An antibody Fv against a charged helical site on a Meloidogyne protein

The site poses a problem of mixed charge: its helices carry arginines, lysines and glutamines, with acidic residues at one edge and only scattered hydrophobic side chains. A binder has to make polar contacts that repay the cost of displacing water. The target is the No apical meristem-associated C-terminal domain-containing protein from Meloidogyne, possibly just one domain of it. Every structure here, and every verdict on binding, is computed rather than measured.

Target sequence: MEKALDHKLRNLKKRQQRLLQLKADNDSGEIKLDSKQIEALSKLDEIKLQIDSIEELQKLNVKQFKDYKKEMKAYERQRNKMDVGGS

Starting Fv: VH: EVQLVQSGAEVKKPGESLKISCRGSGYDFTKRTIGWVRQMPGKGLEWMGIIYPEDSDTRYSPSFQGQVTISADKSINTAYLQWSSLKASDTAMYYCARIIILSEDSGFALAYWGQGTLVTVSS VL: DIQMTQSPSSLSASVGDRVTITCRASQSISNYLNWYQQKPGKTPKLLIYAASTLKSGVPSRFSGSGSGTDFTLTISSLQPEDFATYYCQQNLDDEYSSFGQGTKVEIK

The predicted pose of the binder on its target:
Amino acid sequence: MEKALDHKLRNLKKRQQRLLQLKADNDSGEIKLDSKQIEALSKLDEIKLQIDSIEELQKLNVKQFKDYKKEMKAYERQRNKMDVGGS
Amino acid sequence: EVQLVQSGAEVKKPGESLKISCRGSGYDFTKRTIGWVRQMPGKGLEWMGIIYPEDSDTRYSPSFQGQVTISADKSINTAYLQWSSLKASDTAMYYCARIIILSEDSGFALAYWGQGTLVTVSS
Amino acid sequence: DIQMTQSPSSLSASVGDRVTITCRASQSISNYLNWYQQKPGKTPKLLIYAASTLKSGVPSRFSGSGSGTDFTLTISSLQPEDFATYYCQQNLDDEYSSFGQGTKVEIK
């Protein structure tokens, strides 16, 4: 799960980076866009939305992992008390 | 006007370290990809790699991976090419260039070039 | 590992001549090919990108053609300022690029 999200996020950010550079060069007059490039630039809003969505999922995964570690630590303390008393 | 100004010529001995620089002006440096090209004396052009200064996303040609370090300091609009231990075979002219992106997935061109930095490793 | 082979390695020509330089890729690179000009002691300059698109300010006597594996740079009427070395470059992948070995155009 985490590796799949990281791979997708990296791919999306690479595409965004390239499209932002293409747009900037067109805006400055350094290149003239063809129809394929214009179509590609129309994807910028969608790409940003997908990036934001994946980053939000990653935040949730980090919180869930923190909660898991906290509960495992509490479980280990309780187990250690039982071992000392029973052993 | 887009300009890339590189650091001055260097004369070094084998085993020494070196960091050469490429300062960009006349555009938003942090949001444009910079490439590096080597040209050994009397030879052709060789692709070394790129960096996107905004996030330091760096890619190397396989023949240069592990041989040099490409980096940037976006606070001073400067990209760097660095060696930890120079070899005589590193003697060359080194160019930085600003890339134009040609499509979403593939294709780029080296539209603006620095003046080059001559590195001589001998004696 | 895409190898670019230019031919010829050098040529001699007179002002007014039509000059043709070829570049062949070891595998298909679609139209991801650029041409550069480098005059002696000078930095390279981009002439043509995407196989056939002239960079702004490049004289119309320069043209590029080809797709896939075989590409051509043509100078329709050679001028004194065109004596230089010309390089092709493939950019199929943003991590892996390579140049041809160059073609030197000299005065006959």
């Amino acid at each position: 799960m985490e590796k799949a999200l990281d791979h997708k996020l990296r791919n999306l950010k690479k595409r965004q980076q390239r499209l932002l550079q293409l747009k900037a060069d067109n805006d400055s007059g350094e290149i003239k866009l063809d129809s394929k490039q214009i179509e590609a630039l129309s994807k910028l809003d969608e790409i940003k939305l997908q990036i934001d969505s994946i980053e939000e999922l990653q935040k949730l995964n980090v919180k869930q992992f923190k909660d898991y570690k906290k509960e495992m630590k509490a479980y280990e303390r309780q187990r250690n008390k039982m071992d000392v008393g029973g052993s | 006007e887009v300009q890339l100004v590189q650091s001055g010529a260097e004369v070094k001995k084998p085993g020494e370290s070196l960091k050469i620089s490429c300062r960009g002006s006349g555009y938003d440096f942090t949001k444009r990809t910079i490439g590096w090209v080597r040209q050994m004396p009397g030879k052709g052009l060789e692709w070394m790699g790129i960096i996107y200064p905004e996030d330091s996303d760096t890619r190397y040609s396989p023949s240069f991976q592990g041989q040099v370090t490409i980096s940037a300091d976006k606070s001073i609009n400067t990209a760097y090419l660095q060696w930890s231990s120079l070899k005589a075979s590193d003697t060359a002219m080194y160019y930085c260039a600003r890339i134009i992106i040609l499509s979403e997935d593939s294709g780029f061109a080296l539209a603006y070039w620095g003046q080059g930095t001559l590195v001589t490793v001998s004696s | 590992d895409i190898q670019m082979t230019q031919s010829p390695s050098s040529l001699s020509a007179s002002v007014g001549d039509r000059v043709t330089i070829t570049c062949r890729a070891s595998q298909s690179i679609s139209n991801y090919l650029n041409w550069y000009q480098q005059k002696p002691g000078k930095t390279p300059k981009l002439l043509i990108y995407a196989a056939s698109t002239l960079k702004s300010g490049v004289p119309s006597r320069f043209s590029g053609s080809g797709s896939g594996t075989d590409f051509t740079l043509t100078i329709s009427s050679l001028q004194p300022e065109d004596f230089a070395t010309y390089y092709c470059q493939q950019n199929l992948d943003d991590e892996y690029s390579s140049f041809g070995q160059g073609t030197k155009v000299e005065i006959k």

Numbering is sequential along each chain, not by an antibody scheme. Each trial modifies the parent, meaning the best design so far.

Trial 1. Heavy-chain Y112→K versus the parent: the variant is predicted to bind more weakly. In CDR-H3, Y112 packs against target loop residue E30 and hydrogen bonds to it. Lysine could pair with that glutamate but finds no steady contact, and heavy-chain I100 loses its packing on target I31. The ring seems more useful here than a flexible positive charge. The parent stays.

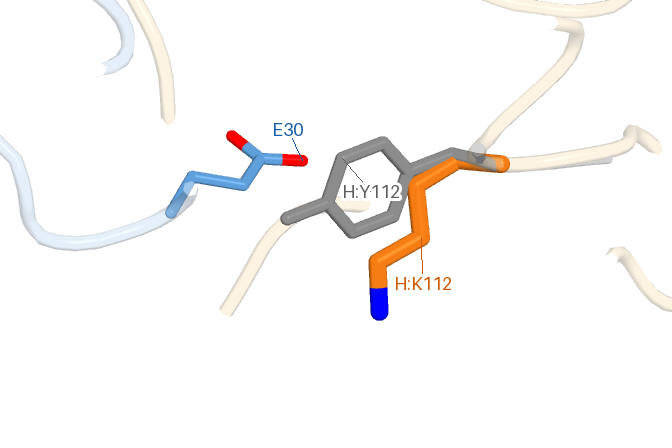
Heavy-chain Y112→K beside target E30, with the old side chain gray, the new one orange and target residues blue. These views use one predicted model apiece and draw its polar contacts as dashes; the text counts only contacts that most of the models share.

Trial 2. With heavy-chain T33→V, D57→Y, E104→G and Y112→N applied, predicted binding is sharply reduced. In the parent, T33 hydrogen bonds to target Q21, D57 grazes Q17, E104 forms salt bridges with R15 and K43, and Y112 holds E30. Several polar groups go at once, but the variant cannot be placed reliably and no single substitution can be blamed. It is dropped.

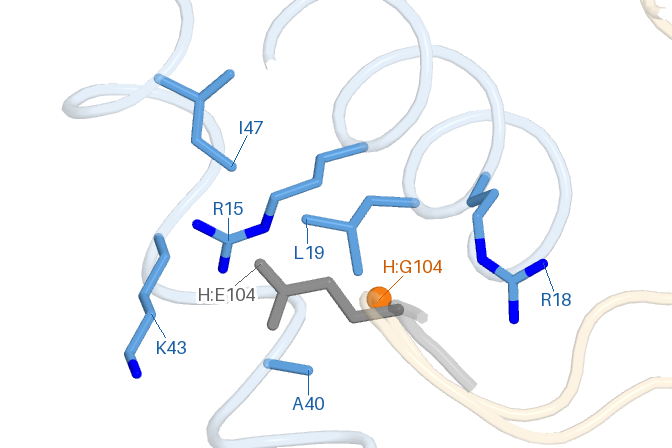
Heavy-chain E104→G among target R15, R18, L19, A40, K43 and I47.

Trial 3. What heavy-chain R98→N, I101→L, S103→T and Y112→Q do together is greatly reduce predicted binding. All lie in CDR-H3, where R98 pairs with target D25 and E30, I101 packs on R18 and Q21, the S103 backbone bonds to R18, and Y112 meets E30. Removing both partners of E30 may be costly, though the modelled complex is too uncertain to tell. The parent stands.

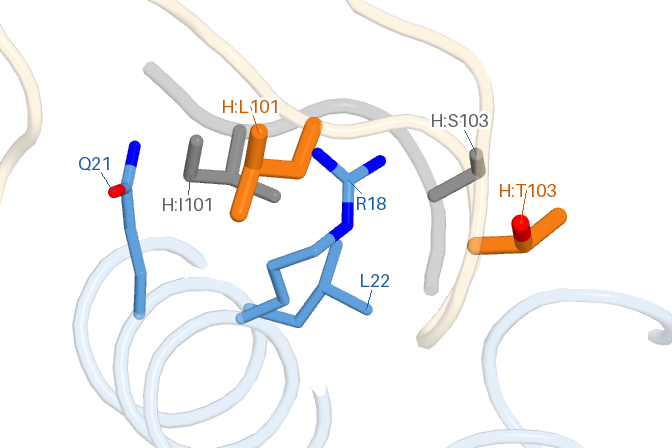
Heavy-chain I101→L and S103→T near target R18, Q21 and L22.

Trial 4. When heavy-chain D105→Y is applied, the modelled grip on the target strengthens. The CDR-H3 aspartate only brushes target R15 and R18, despite its complementary charge. Tyrosine packs on R15 and hydrogen bonds to it, which presumably outweighs the loss of heavy-chain I100 packing on target I31. Arginine offers a broad surface for a ring as well as a charge. This variant becomes the parent.

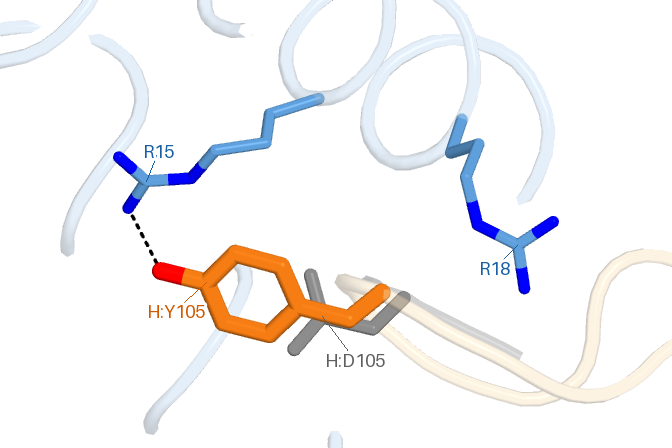
Heavy-chain D105→Y beside target R15 and R18.

Trial 5. Set against the parent, heavy-chain E104→Y is expected to bind more weakly. Tyrosine keeps the packing on target R15 and L19 and the backbone bond to R18, and adds packing on K43 and I47. However, the salt bridges to R15 and K43 vanish, as do hydrogen bonds from heavy-chain D57 to target Q17 and from heavy-chain Y105 to R15. Between two basic residues, charge appears to matter more than bulk. E104 is kept.

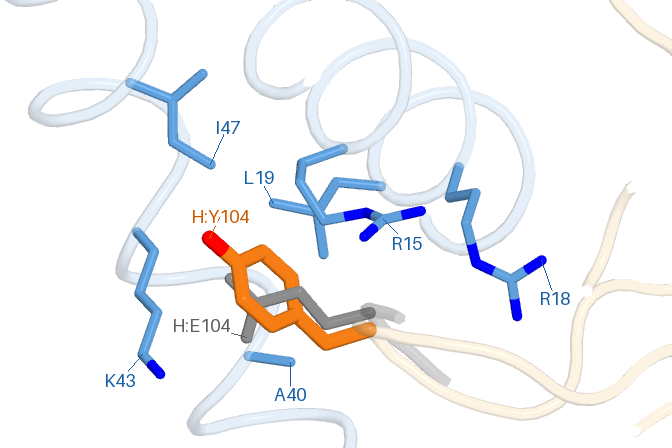
Heavy-chain E104→Y among target R15, R18, L19, A40, K43 and I47.

Trial 6. With heavy-chain S103→G applied, predicted binding is enhanced. Serine and glycine both bond to target R18 through the backbone. Elsewhere, heavy-chain I100 regains target I31 and heavy-chain Y112 recovers a hydrogen bond to E30, while heavy-chain R32 loses one to the backbone of target A24. Glycine may let CDR-H3 settle more comfortably, and it is carried forward.

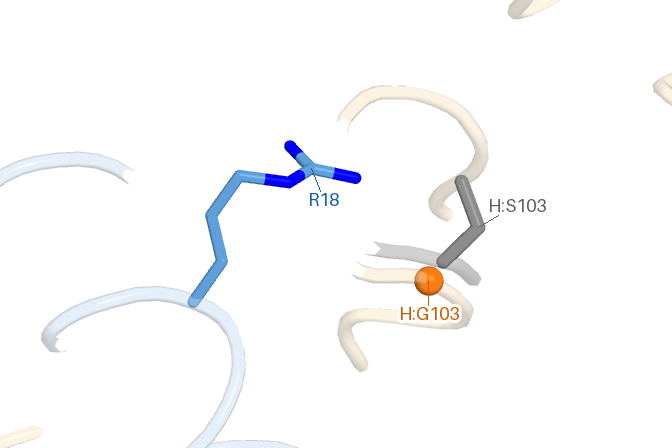
Heavy-chain S103→G beside target R18.

Trial 7. The computed effect of heavy-chain G107→Y is a large drop in binding. G107 is another CDR-H3 residue whose backbone bonds to target R18, and the variant has no dependable bound arrangement. The loop may need glycine's backbone freedom or lack room for a side chain here. The parent is unchanged.

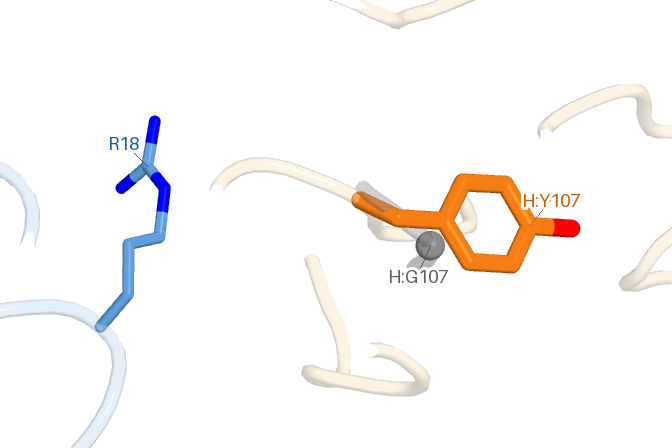
Heavy-chain G107→Y beside target R18.

Trial 8. When heavy-chain R98→P is applied, binding should weaken greatly, according to the prediction. In this parent R98 forms a salt bridge with target D25. Proline removes the charge and constrains the backbone at the base of CDR-H3. Either could matter, and no trustworthy complex emerges to separate them. R98 stays.

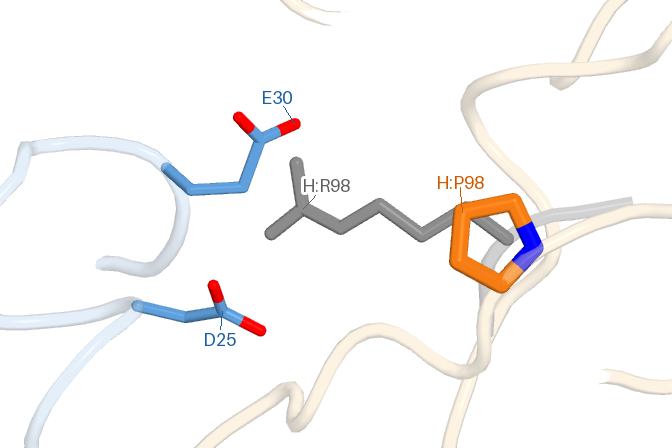
Heavy-chain R98→P near target D25 and E30, with the variant laid onto the earlier design's pose.

Trial 9. Heavy-chain R32→Y, T33→S and G103→S with light-chain N91→D, versus the parent: the variant is predicted to bind far more weakly. In CDR-H1, Y32 trades the salt bridge to target D25 for packing on A24 and D25 and a bond to the A24 backbone. S33 preserves the bonds to Q21, S103 keeps the one to R18, and light-chain position 91 has no steady contact either way. The lost charge pair and the reversal of trial 6 are plausible causes, but neither is isolated here. The set is discarded.

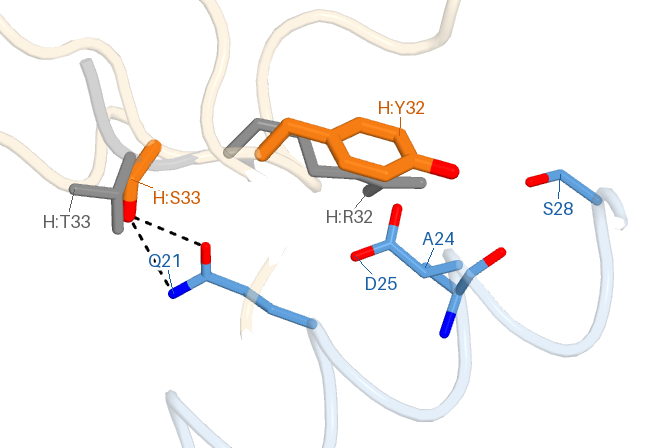
Heavy-chain R32→Y and T33→S near target Q21, A24, D25 and S28.

Trial 10. With heavy-chain R59→P, I101→L and S106→D and light-chain Y49→W applied, expected binding is much reduced. In the parent, R59 lies near the like charge of target K14, I101 packs on R18 and Q21, the S106 backbone bonds to R18, and framework Y49 has no steady contact. Proline could distort CDR-H2, or aspartate could disturb CDR-H3, but the variant's placement is too doubtful to say. None is retained.

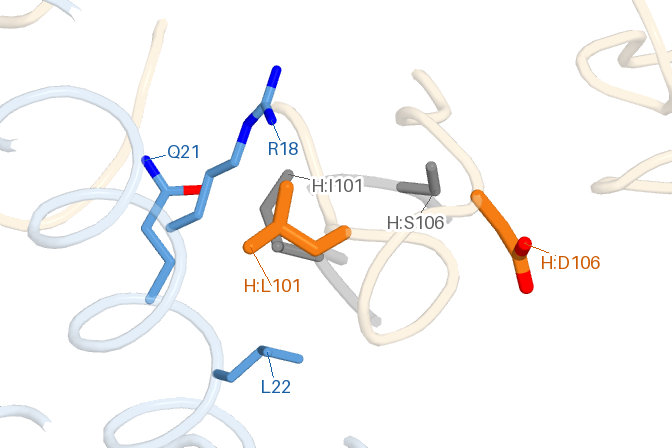
Heavy-chain I101→L and S106→D near target R18, Q21 and L22.

Trial 11. What heavy-chain D55→S, R59→I, G107→V and A111→G do is cut predicted binding steeply. Beforehand, D55 only skims target Q17, R59 sits near K14, and A111 makes no lasting contact. Any relief of repulsion at K14 is not enough, and no convincing complex forms. Replacing G107, whose backbone bonds to R18, is a suspect given trial 7, though an unproven one. The parent holds.

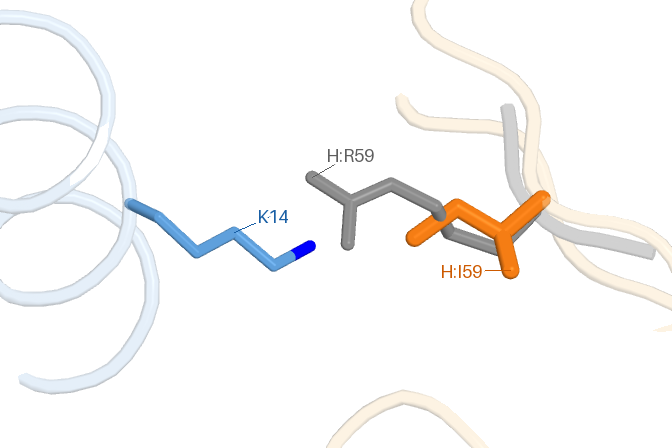
Heavy-chain R59→I near target K14, with the variant laid onto the earlier design's pose.

Trial 12. When heavy-chain S106→I is applied, the predicted hold on the target weakens greatly. The backbone bond to target R18 survives, so the contacts do not explain the loss. A bulky, branched side chain may suit this stretch of loop poorly. S106 remains.

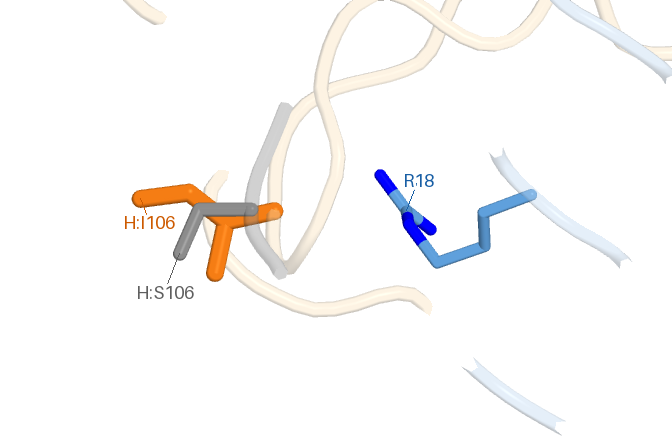
Heavy-chain S106→I beside target R18.

Trial 13. Compared with the parent, the variant with heavy-chain P53→V, I99→V and I100→F and light-chain K55→R is predicted to bind more tightly. Where I100 packs only on target I31, the broader F100 covers D25, E30 and I31. Position 99 shifts from grazing Q21 to grazing D25, and the other two make no steady contact. Heavy-chain Y52 gains packing on K14 and a hydrogen bond to R18. At target Q21, heavy-chain R32 gains packing, while Y52 loses it and T33 loses its backbone bond. F100 is an appealing explanation, but it is not tested alone. All four enter the new parent.

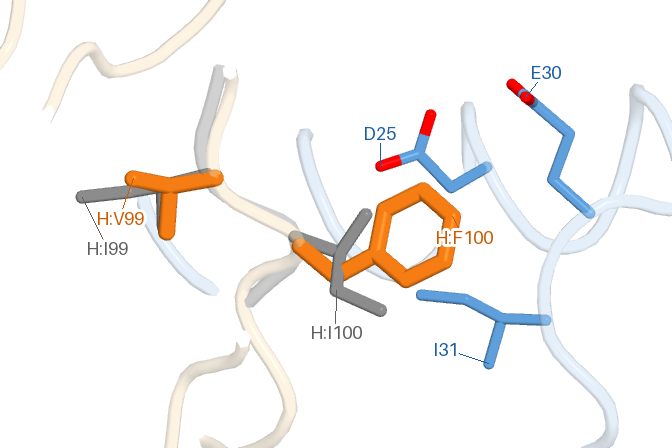
Heavy-chain I100→F and I99→V near target D25, E30 and I31.

Trial 14. With heavy-chain Y52→F applied, predicted binding is roughly maintained. The CDR-H2 ring still packs on target Q17 and R18, but loses K14 and the hydrogen bond to R18. Meanwhile light-chain N31 bonds to target K36 and light-chain Y49 packs on I31. The hydroxyl seems dispensable, or these gains offset it. The parent keeps Y52.

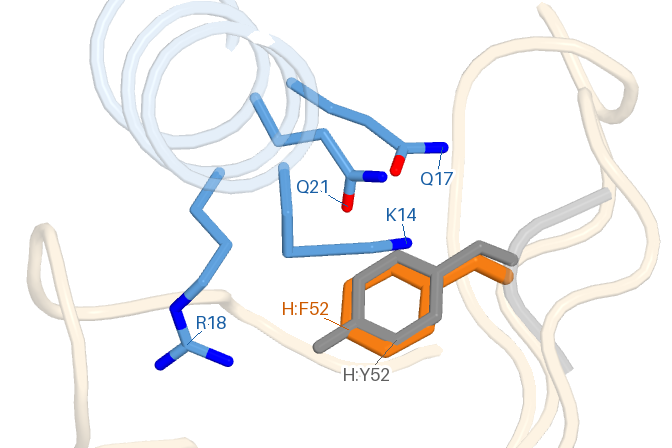
Heavy-chain Y52→F among target K14, Q17, R18 and Q21.

Trial 15. What heavy-chain S106→G does is leave computed binding about where it was. Glycine keeps the backbone bond to target R18, although heavy-chain E104 loses its own. Together with trial 12, this suggests that small size matters more here than the serine hydroxyl. The substitution is not adopted.

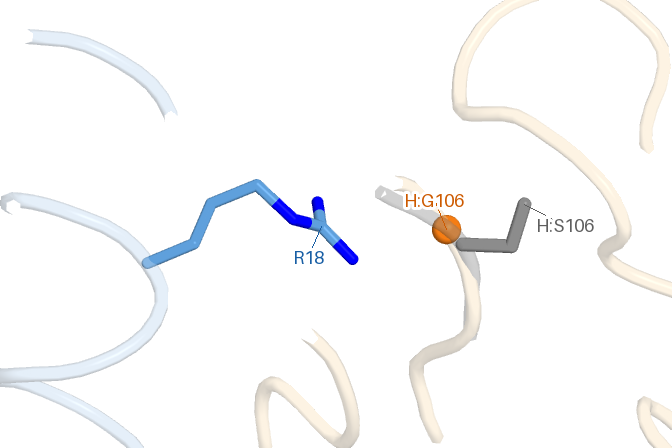
Heavy-chain S106→G beside target R18.

Trial 16. When heavy-chain I101→L is applied, predicted binding persists essentially unchanged. Both isomers pack on target R18 and Q21, so either aliphatic shape seems adequate. This hints that the losses in trials 3 and 10 arise from other substitutions, although those parents differ. I101 stays.

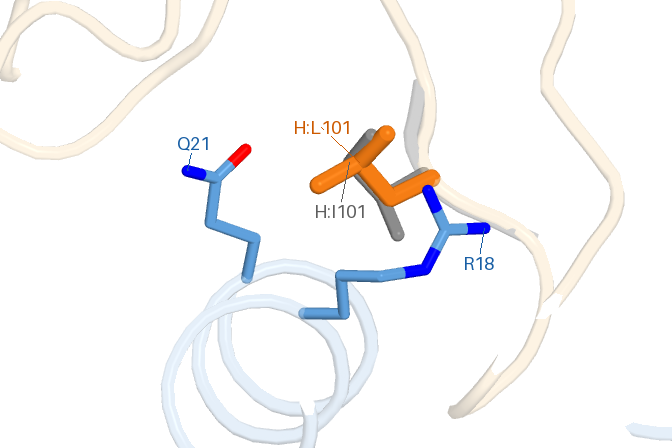
Heavy-chain I101→L beside target R18 and Q21.

Trial 17. Heavy-chain L102→Y versus the parent: the variant is expected to bind far more weakly. Both residues bond to target Q37 through the backbone, so the contacts offer no explanation. The larger, more polar ring may fit poorly at this point in CDR-H3. L102 is retained.

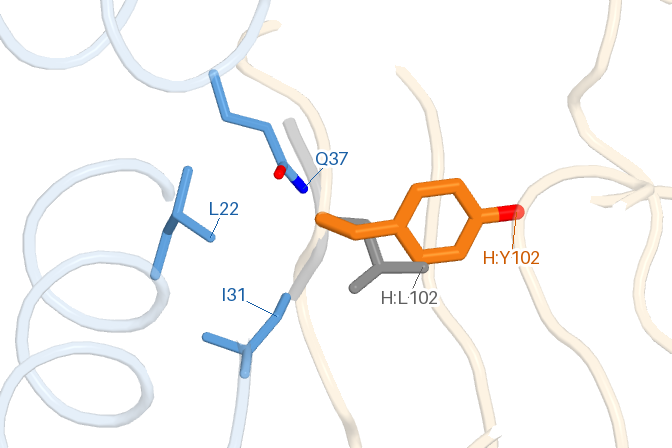
Heavy-chain L102→Y near target L22, I31 and Q37.

The best design is the one from trial 13, predicted to bind far better than the start, with a confidently modelled interface. It carries heavy-chain P53→V, I99→V, I100→F, S103→G and D105→Y, and light-chain K55→R.

Final Fv: VH: EVQLVQSGAEVKKPGESLKISCRGSGYDFTKRTIGWVRQMPGKGLEWMGIIYVEDSDTRYSPSFQGQVTISADKSINTAYLQWSSLKASDTAMYYCARVFILGEYSGFALAYWGQGTLVTVSS VL: DIQMTQSPSSLSASVGDRVTITCRASQSISNYLNWYQQKPGKTPKLLIYAASTLRSGVPSRFSGSGSGTDFTLTISSLQPEDFATYYCQQNLDDEYSSFGQGTKVEIK

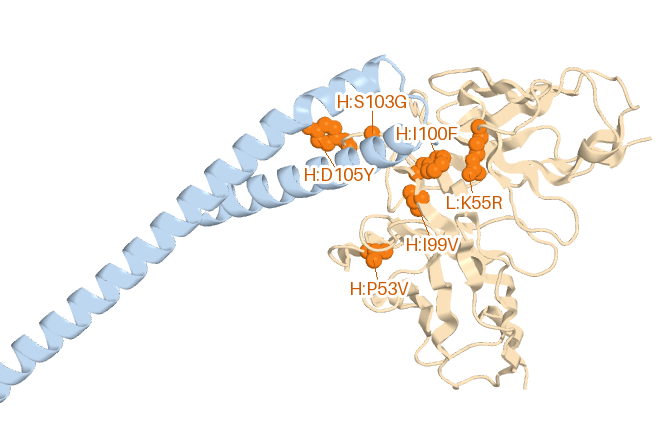
The whole final complex, with the target pale blue, the binder pale orange and side chains that differ from the start as orange spheres.

The predictions favor a CDR-H3 that surrounds target R18 with backbone hydrogen bonds, with glycine at heavy-chain 103 and 107 and serine or glycine at 106. On the basic side of the site, they favor heavy-chain E104 between target R15 and K43, and Y105 against R15. On the acidic side, they favor keeping heavy-chain R32 and R98 opposite target D25 and E30, with Y112 on E30. F100 covers this edge too, though its benefit is seen only in combination.

In the final model, heavy-chain D55 and D57 also pair with target K14, light-chain D94 pairs with R18, and heavy-chain T33 bonds to Q21. Heavy-chain 52 accepts tyrosine or phenylalanine, and 101 accepts isoleucine or leucine. The predictions disfavor bulk at heavy-chain 106 and 107, tyrosine at 102 or 104, proline at 98 and lysine at 112.